# Antibody Fv variants against a putative pterin-4-alpha-carbinolamine dehydratase

The target was a putative pterin-4-alpha-carbinolamine dehydratase from Verrucomicrobiaceae: MAELLEESKVAEHLATLPEWSREGAEIVRVYKFSSYMAGIDFVSQVAHVAEEANHHPDMLVGWRKVTVRLSTHSKGGLTKLDFALAKKVDGLVG

The starting Fv, with heavy (H:) and light (L:) chains each numbered sequentially, was: VH: EVQLVQSGAEVKKPGSSVKVSCKASGGTFRRSYFSWVRQAPGQGLEWMGGINLGFDVTNYAQKFQGRVTITADESTSTAYMELSSLRSEDTAVYYCARMLLGPTSVYSWGQGTLVTVSS VL: NFMLTQPHSVSESPGKTVTISCTRSSGSIGDYYVYWYQQRPGSAPTTVIYRSNKRPSGVPDRFSGSIDSSSNSASLTISGLKTEDEADYYCQSYDGSLGQRVFGGGTKLTVL

This is the structural model for those sequences.
């Protein structure tokens, strides 16, 4: 079971994810797309990755963009699971 | 499933360029990631770069930065890889591979294109 | 910037089990998915494992993939070896922060 990360570890992990930002107890990235349906494809890919990891982001689907938010709600903050999933999601881009 | 047909073998002189094409059928072209991979004789697979048409993102392997250009033409459903300033060590089979964006992320591979660079 | 190291060759008898390792030189092997490709002589590669431990449709369940964080490696395991499994096998991984994909050096599997 993953534990809450100390602030120094959060900073360390976030440094490896330059497109992600911290918003309170969450990490967030906005992905932009060439079409609305490419965004839907991405959401479907993220959903499968998340289900496999048993760790799920909140996703907001907008016009040719998707906002992905990660947190470990049961712990009230960020764990290594949030950063591990963020890295795998970034791998879907290319 | 997706089928990929690559352009034919080429013989090139050092210092010239080659442009390999990869025509895709099946699935939606704009919802694809194309990867280019080469294999020198008797050697392993080497990633050259890729283009994600869903994000309009192109990335190149550092080794090829400045010499490789990867593009796509939606009207002909064709991806391209161009390698410039050819040398004898660029002699290889060049593969394209396509992953349709969506729940299953598995590559379909083209048949390969032999490029021979000789003086 | 990292390397994936595989053994140059492995061999085993039909019906037995073989494991091919893929060790990542820097960064954590668990941070990104590992893919495994089979290449028979004269043919294009085909995918046998995607997302570290999943099999595409048509790939027999005797192929499996795993990750070992302690050795920072991925493994392809083929049980019940058949002569048709004789091929070159490549692992591949990814660095999302740099958009780089890297192949291992490849492993020649001989089924004796």

All structures and outcomes here reflect how a prediction model saw the interface, and none was measured in a laboratory.

## L:D31H

Computed binding went down with L:D31H in CDR-L1, so the starting design remained the baseline. Histidine still touched target K87, but a hydrogen bond replaced the aspartate's salt bridge, suggesting that negative charge mattered here. Contacts elsewhere with target K88, L92 and V93 were also lost.

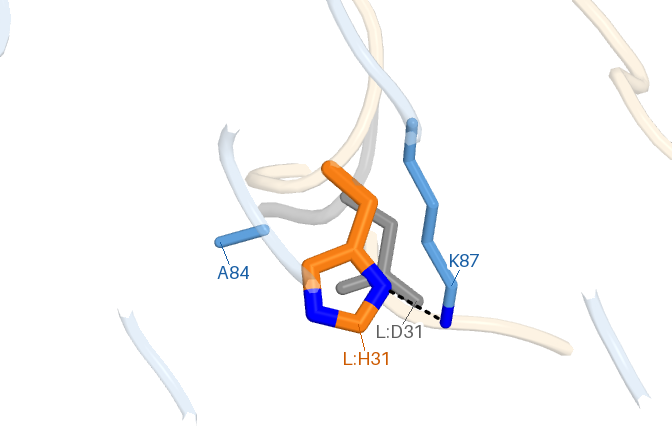
L:D31H beside target A84 and K87, with the old side chain gray, the new one orange and target residues blue. Throughout, dashed lines are the polar contacts of just the one model drawn; the text counts only contacts that most of the models share.

## L:Y94Q and L:R101T

The CDR-L3 pair L:Y94Q and L:R101T scored level with the baseline and was not kept. L:Y94 had rested against target G91 and G94. Glutamine stayed against G91 and formed a hydrogen bond to its backbone, perhaps compensating for the one lost with L:R101.

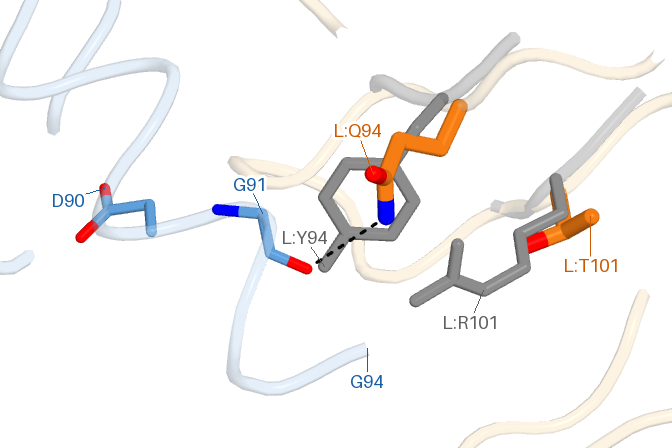
L:Y94Q and L:R101T near target D90, G91 and G94.

## L:Y32F and L:Y33F

Combining L:Y32F and L:Y33F in CDR-L1 left computed binding essentially unchanged, and the baseline stood. The rings kept their places, L:F32 against target K87 and L:F33 against V49 and K88. The hydrogen bond from L:Y33 to target E52 disappeared, so the rings probably mattered more than their hydroxyls.

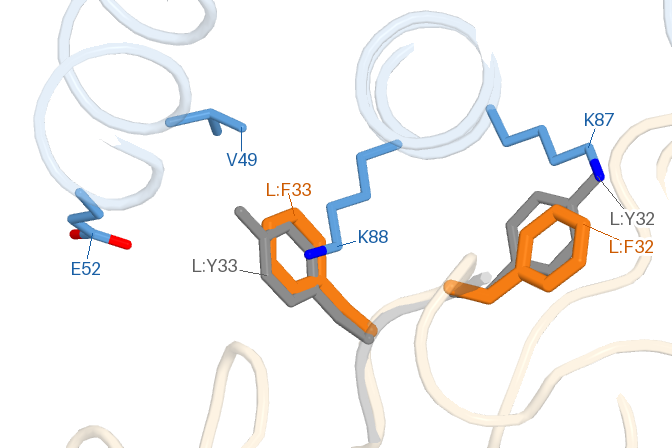
L:Y32F and L:Y33F with target V49, E52, K87 and K88.

## H:L101Y and L:R101S

The variant carrying H:L101Y and L:R101S scored far below the baseline. Previously, H:L101 in CDR-H3 had touched target D41, and L:R101 had hydrogen-bonded to the G91 backbone. The new complex could not be modelled reliably, leaving the responsible mutation unknown.

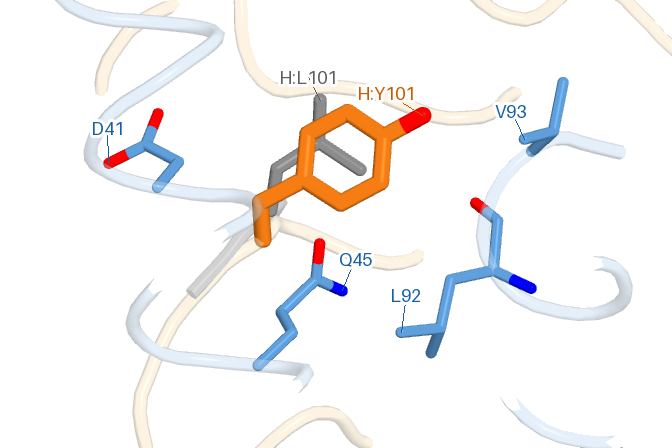
H:L101Y overlaid on the earlier pose, near target D41, Q45, L92 and V93.

## H:N52Y and H:G54F

Together, H:N52Y and H:G54F in CDR-H2 were expected to reduce affinity sharply. H:N52 had hydrogen-bonded to the backbone of target L92 and V93, and the H:G54 backbone to S34. Aromatic rings may have crowded these close approaches, although no dependable pose was available to confirm it.

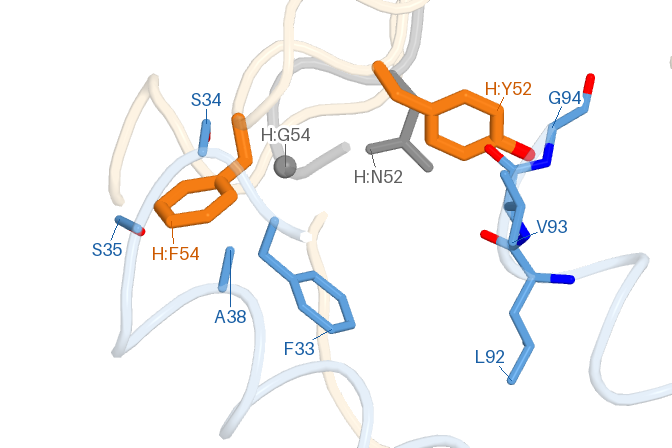
H:N52Y and H:G54F superimposed on the earlier pose, near target S34, L92 and V93.

## H:R31H and H:N52M

Computed binding fell steeply with H:R31H and H:N52M. In CDR-H1, H:R31 had lain against target M37 and formed a salt bridge with D41. The variant's placement was uncertain, but a mostly neutral histidine would be a poor partner for D41, and methionine lacks asparagine's hydrogen-bonding amide.

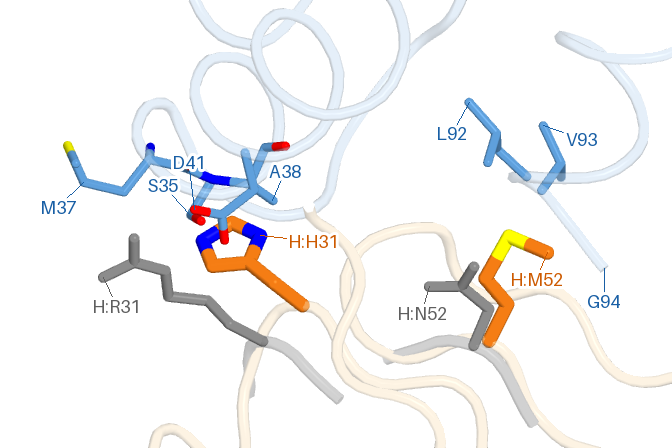
H:R31H and H:N52M laid over the earlier pose, with target M37, D41, L92 and V93.

## H:G54T and L:D31V

With H:G54T and L:D31V, the Fv scored below the baseline. Valine removed the charge that had paired with target K87, while threonine may have strained the loop beside target S34. Both explanations remained tentative because the predicted pose was unreliable.

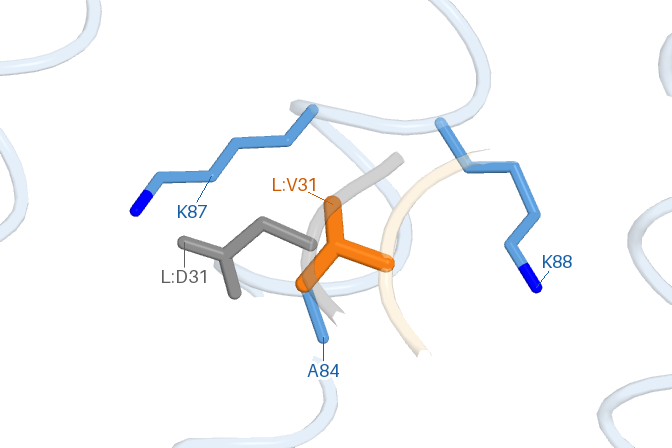
L:D31V near target A84, K87 and K88.

## H:L101M and H:G102K

Computed binding rose steeply with H:L101M and H:G102K in CDR-H3, and this variant became the baseline. Leucine had contacted only target D41, whereas the longer, flexible methionine also reached A38 and F42, plausibly filling a hydrophobic patch. H:K102 merely grazed target Q45, much as glycine had. Elsewhere, H:R31 gained contact with target A38, and H:P103 with S44. The two mutations' contributions were not separated.

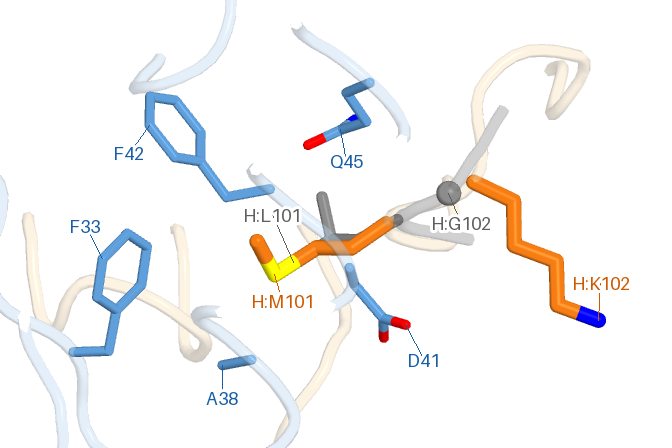
H:L101M and H:G102K with target A38, D41, F42 and Q45.

## H:F55W

H:F55W in CDR-H2 was expected to reduce affinity and was dropped. Tryptophan met the same target residues as phenylalanine: Y31, F33, F42 and V93. However, H:N52 lost its hydrogen bond to target L92 and H:V57 its contact with V93, suggesting that the larger ring displaced its neighbours.

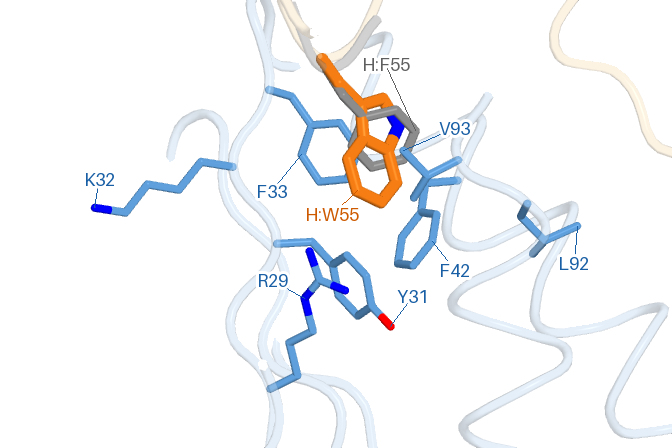
H:F55W among target Y31, F33, F42 and V93.

## H:N52Y and L:Y32L

Pairing H:N52Y with L:Y32L put the variant far below the baseline. The mutations removed the amide bonded to the target backbone at L92 and V93 and the ring lying against K87. No trustworthy pose emerged, but every variant that replaced H:N52 had fared badly, always alongside another mutation.

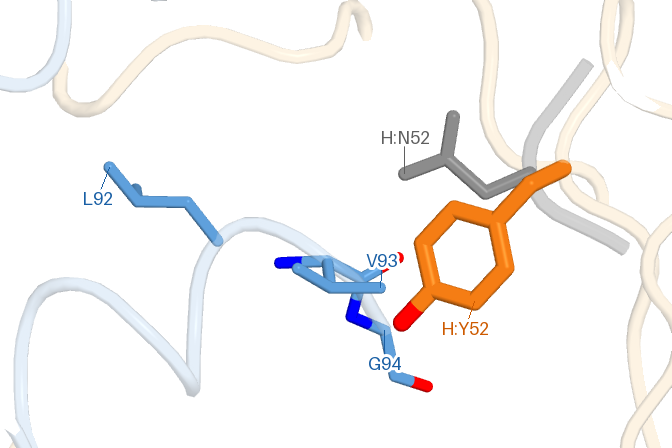
H:N52Y overlaid on the earlier pose, beside target L92, V93 and G94.

## H:R30L and H:G54W

H:R30L and H:G54W lowered computed binding greatly. Either residue at H:30 only brushed target S34. H:W54 preserved the backbone hydrogen bonds to S34 and added packing against target F33, A38, F42 and V93, but H:R31, H:N52 and H:V57 each lost contact with part of the site. The added bulk may have disrupted more than it supplied.

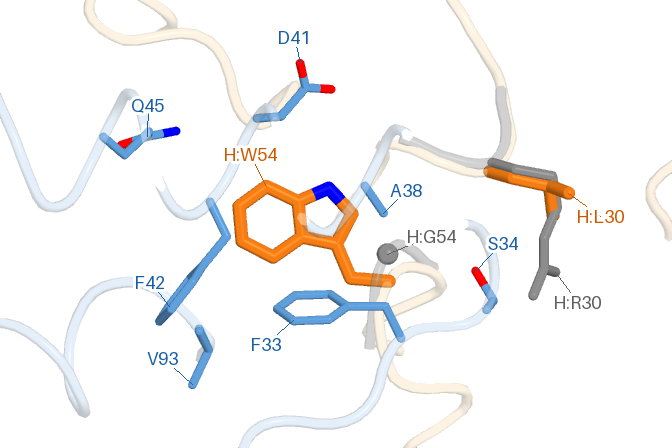
H:R30L and H:G54W with target F33, S34, A38, F42 and V93.

## L:Y33F and L:R101K

The combination of L:Y33F and L:R101K was expected to enhance affinity, and both were carried forward. L:F33 stayed against target V49 and K88 without the hydrogen bond to E52. L:K101 bonded to the backbone of target G94, which arginine had only skimmed in the baseline, while H:N52 lost its bond to L92. These mixed changes did not clearly explain the gain.

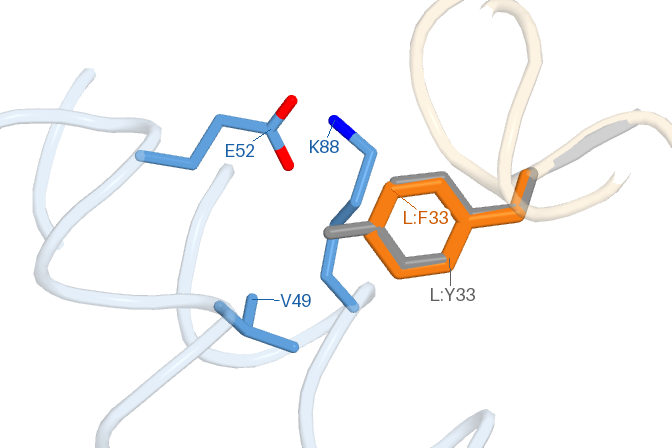
L:Y33F beside target V49, E52 and K88.

## L:F33D

L:F33D scored below the baseline. Aspartate formed a salt bridge with target K88 but gave up the ring's packing against V49 and K88, and the L:G30 backbone lost its hydrogen bond to K88. The charge pair apparently could not replace the nonpolar surface.

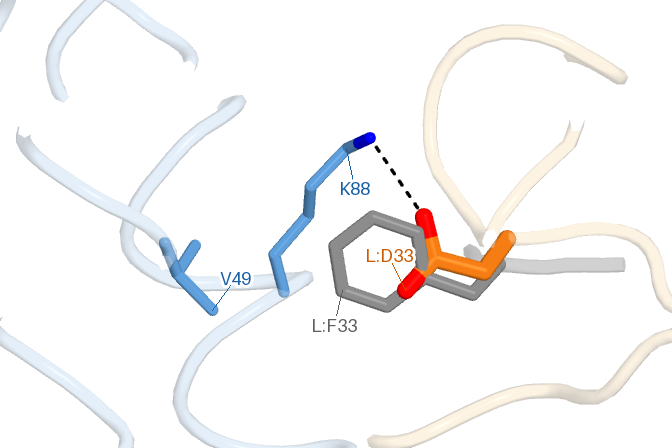
L:F33D beside target V49 and K88.

## L:G99K

Computed binding went up with L:G99K in CDR-L3, which joined the baseline. Glycine had made no lasting contact, whereas lysine reached target E19, a loop residue, and formed a salt bridge. The likely benefit was an added charge pair that cost no existing contact.

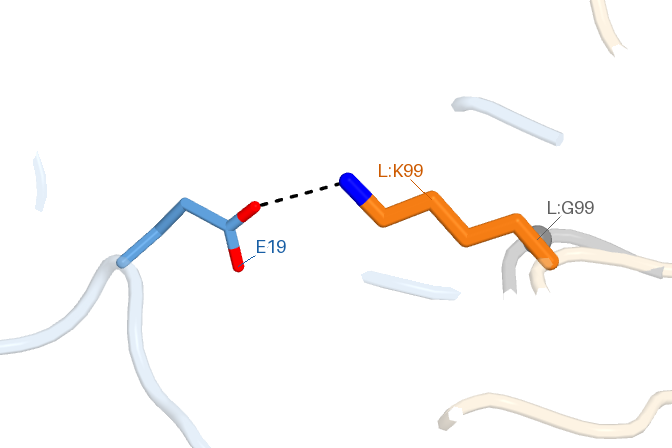
L:G99K with target E19.

## H:D56P and H:M101L

Introducing H:D56P and H:M101L made little difference to predicted affinity, and neither was retained. Leucine lost methionine's reach to target A38 and F42. In CDR-H2, proline settled against target F33 and S34, where aspartate had hardly made contact. The effects may have cancelled, or methionine may have mattered less than its contacts implied.

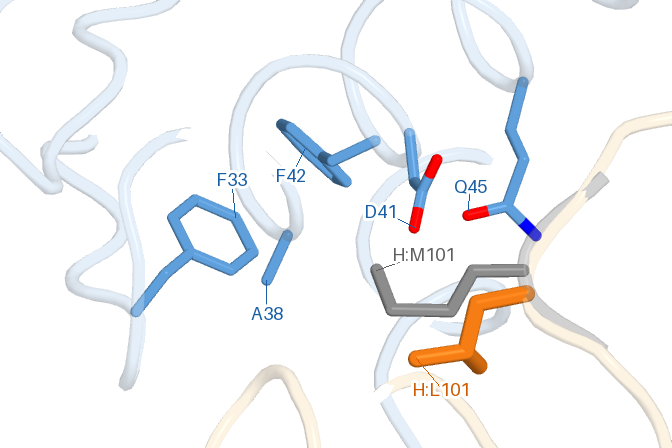
H:M101L near target A38, D41 and F42.

## H:P103L and L:F33S

A large drop in computed binding followed H:P103L and L:F33S. The CDR-H3 proline had rested on target S44 and H48, and the phenylalanine on V49 and K88. Neither replacement held a stable contact, so lost packing on these helices was the probable cause.

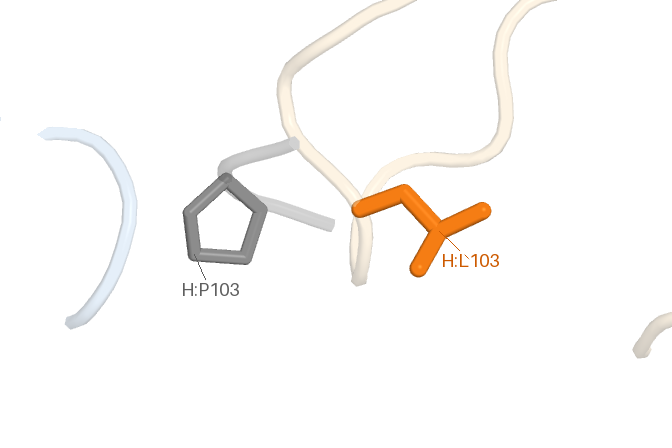
H:P103L, with the old binder laid onto the new pose and no target residue close enough to draw.

## L:Y32D and L:F33I

The CDR-L1 pair L:Y32D and L:F33I scored far below the baseline. Aspartate only grazed target K87 and K88, forming no salt bridge in place of tyrosine's packing. Isoleucine kept contact with target K88 but missed V49, suggesting that shape mattered as well as hydrophobicity.

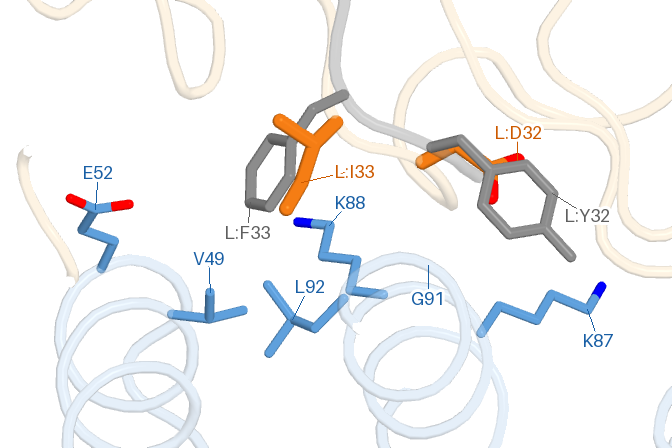
L:Y32D and L:F33I with target V49, K87 and K88.

## L:K101L

Computed binding held steady with L:K101L, which was not adopted. In this baseline, lysine had only a marginal contact with target G94, and leucine made no persistent one. The position appeared to contribute little in this setting.

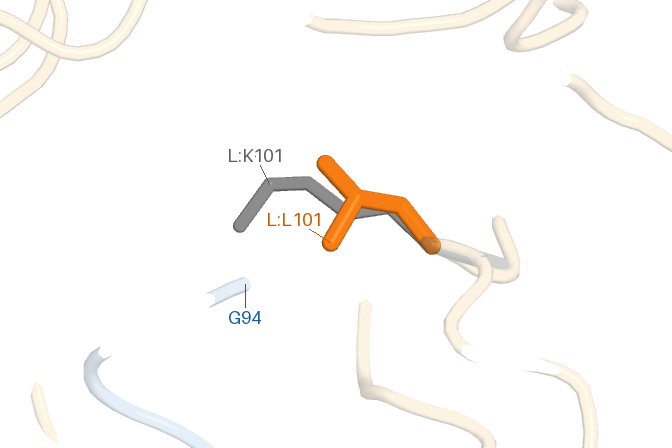
L:K101L near target G94.

## Final design

The best design carried H:L101M, H:G102K, L:Y33F, L:G99K and L:R101K. It scored far above the start and had a confidently predicted interface.

Its sequence was: VH: EVQLVQSGAEVKKPGSSVKVSCKASGGTFRRSYFSWVRQAPGQGLEWMGGINLGFDVTNYAQKFQGRVTITADESTSTAYMELSSLRSEDTAVYYCARMLMKPTSVYSWGQGTLVTVSS VL: NFMLTQPHSVSESPGKTVTISCTRSSGSIGDYFVYWYQQRPGSAPTTVIYRSNKRPSGVPDRFSGSIDSSSNSASLTISGLKTEDEADYYCQSYDGSLKQKVFGGGTKLTVL

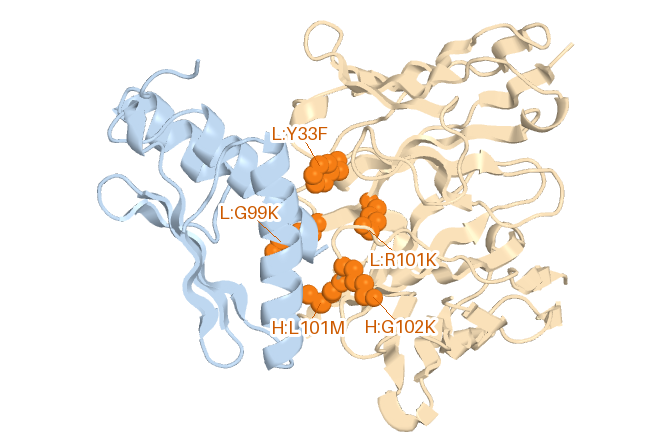
The whole final complex, with the target pale blue, the binder pale orange and side chains that differ from the start as orange spheres.

## What the predictions favored

On the heavy chain, the predictions favored close-fitting nonpolar side chains: H:F55 against target Y31, F33, F42 and V93, and H:P103 against S44 and H48. H:M101, reaching target A38 and F42, was favored together with H:K102. The best design also kept H:G54 beside target S34 and the H:N52 amide at the V93 backbone.

On the light chain, aromatic rings were preferred at L:32, against target K87, and at L:33, against V49 and K88, with no evident need for hydroxyls. Complementary charges completed the modelled interface: H:R31 with target D41, L:D31 with K87, L:K99 with E19, and the unvaried L:R51 and L:K54 with E52. L:94 and L:101 appeared more tolerant.

The changes to avoid, on the evidence of single mutations, were enlarging H:F55, removing the charge of L:D31 and trading the L:F33 ring for an acid. Paired mutations also argued, less directly, against extra bulk at H:52 or H:54 and against replacing H:R31, H:P103 or the ring at L:32.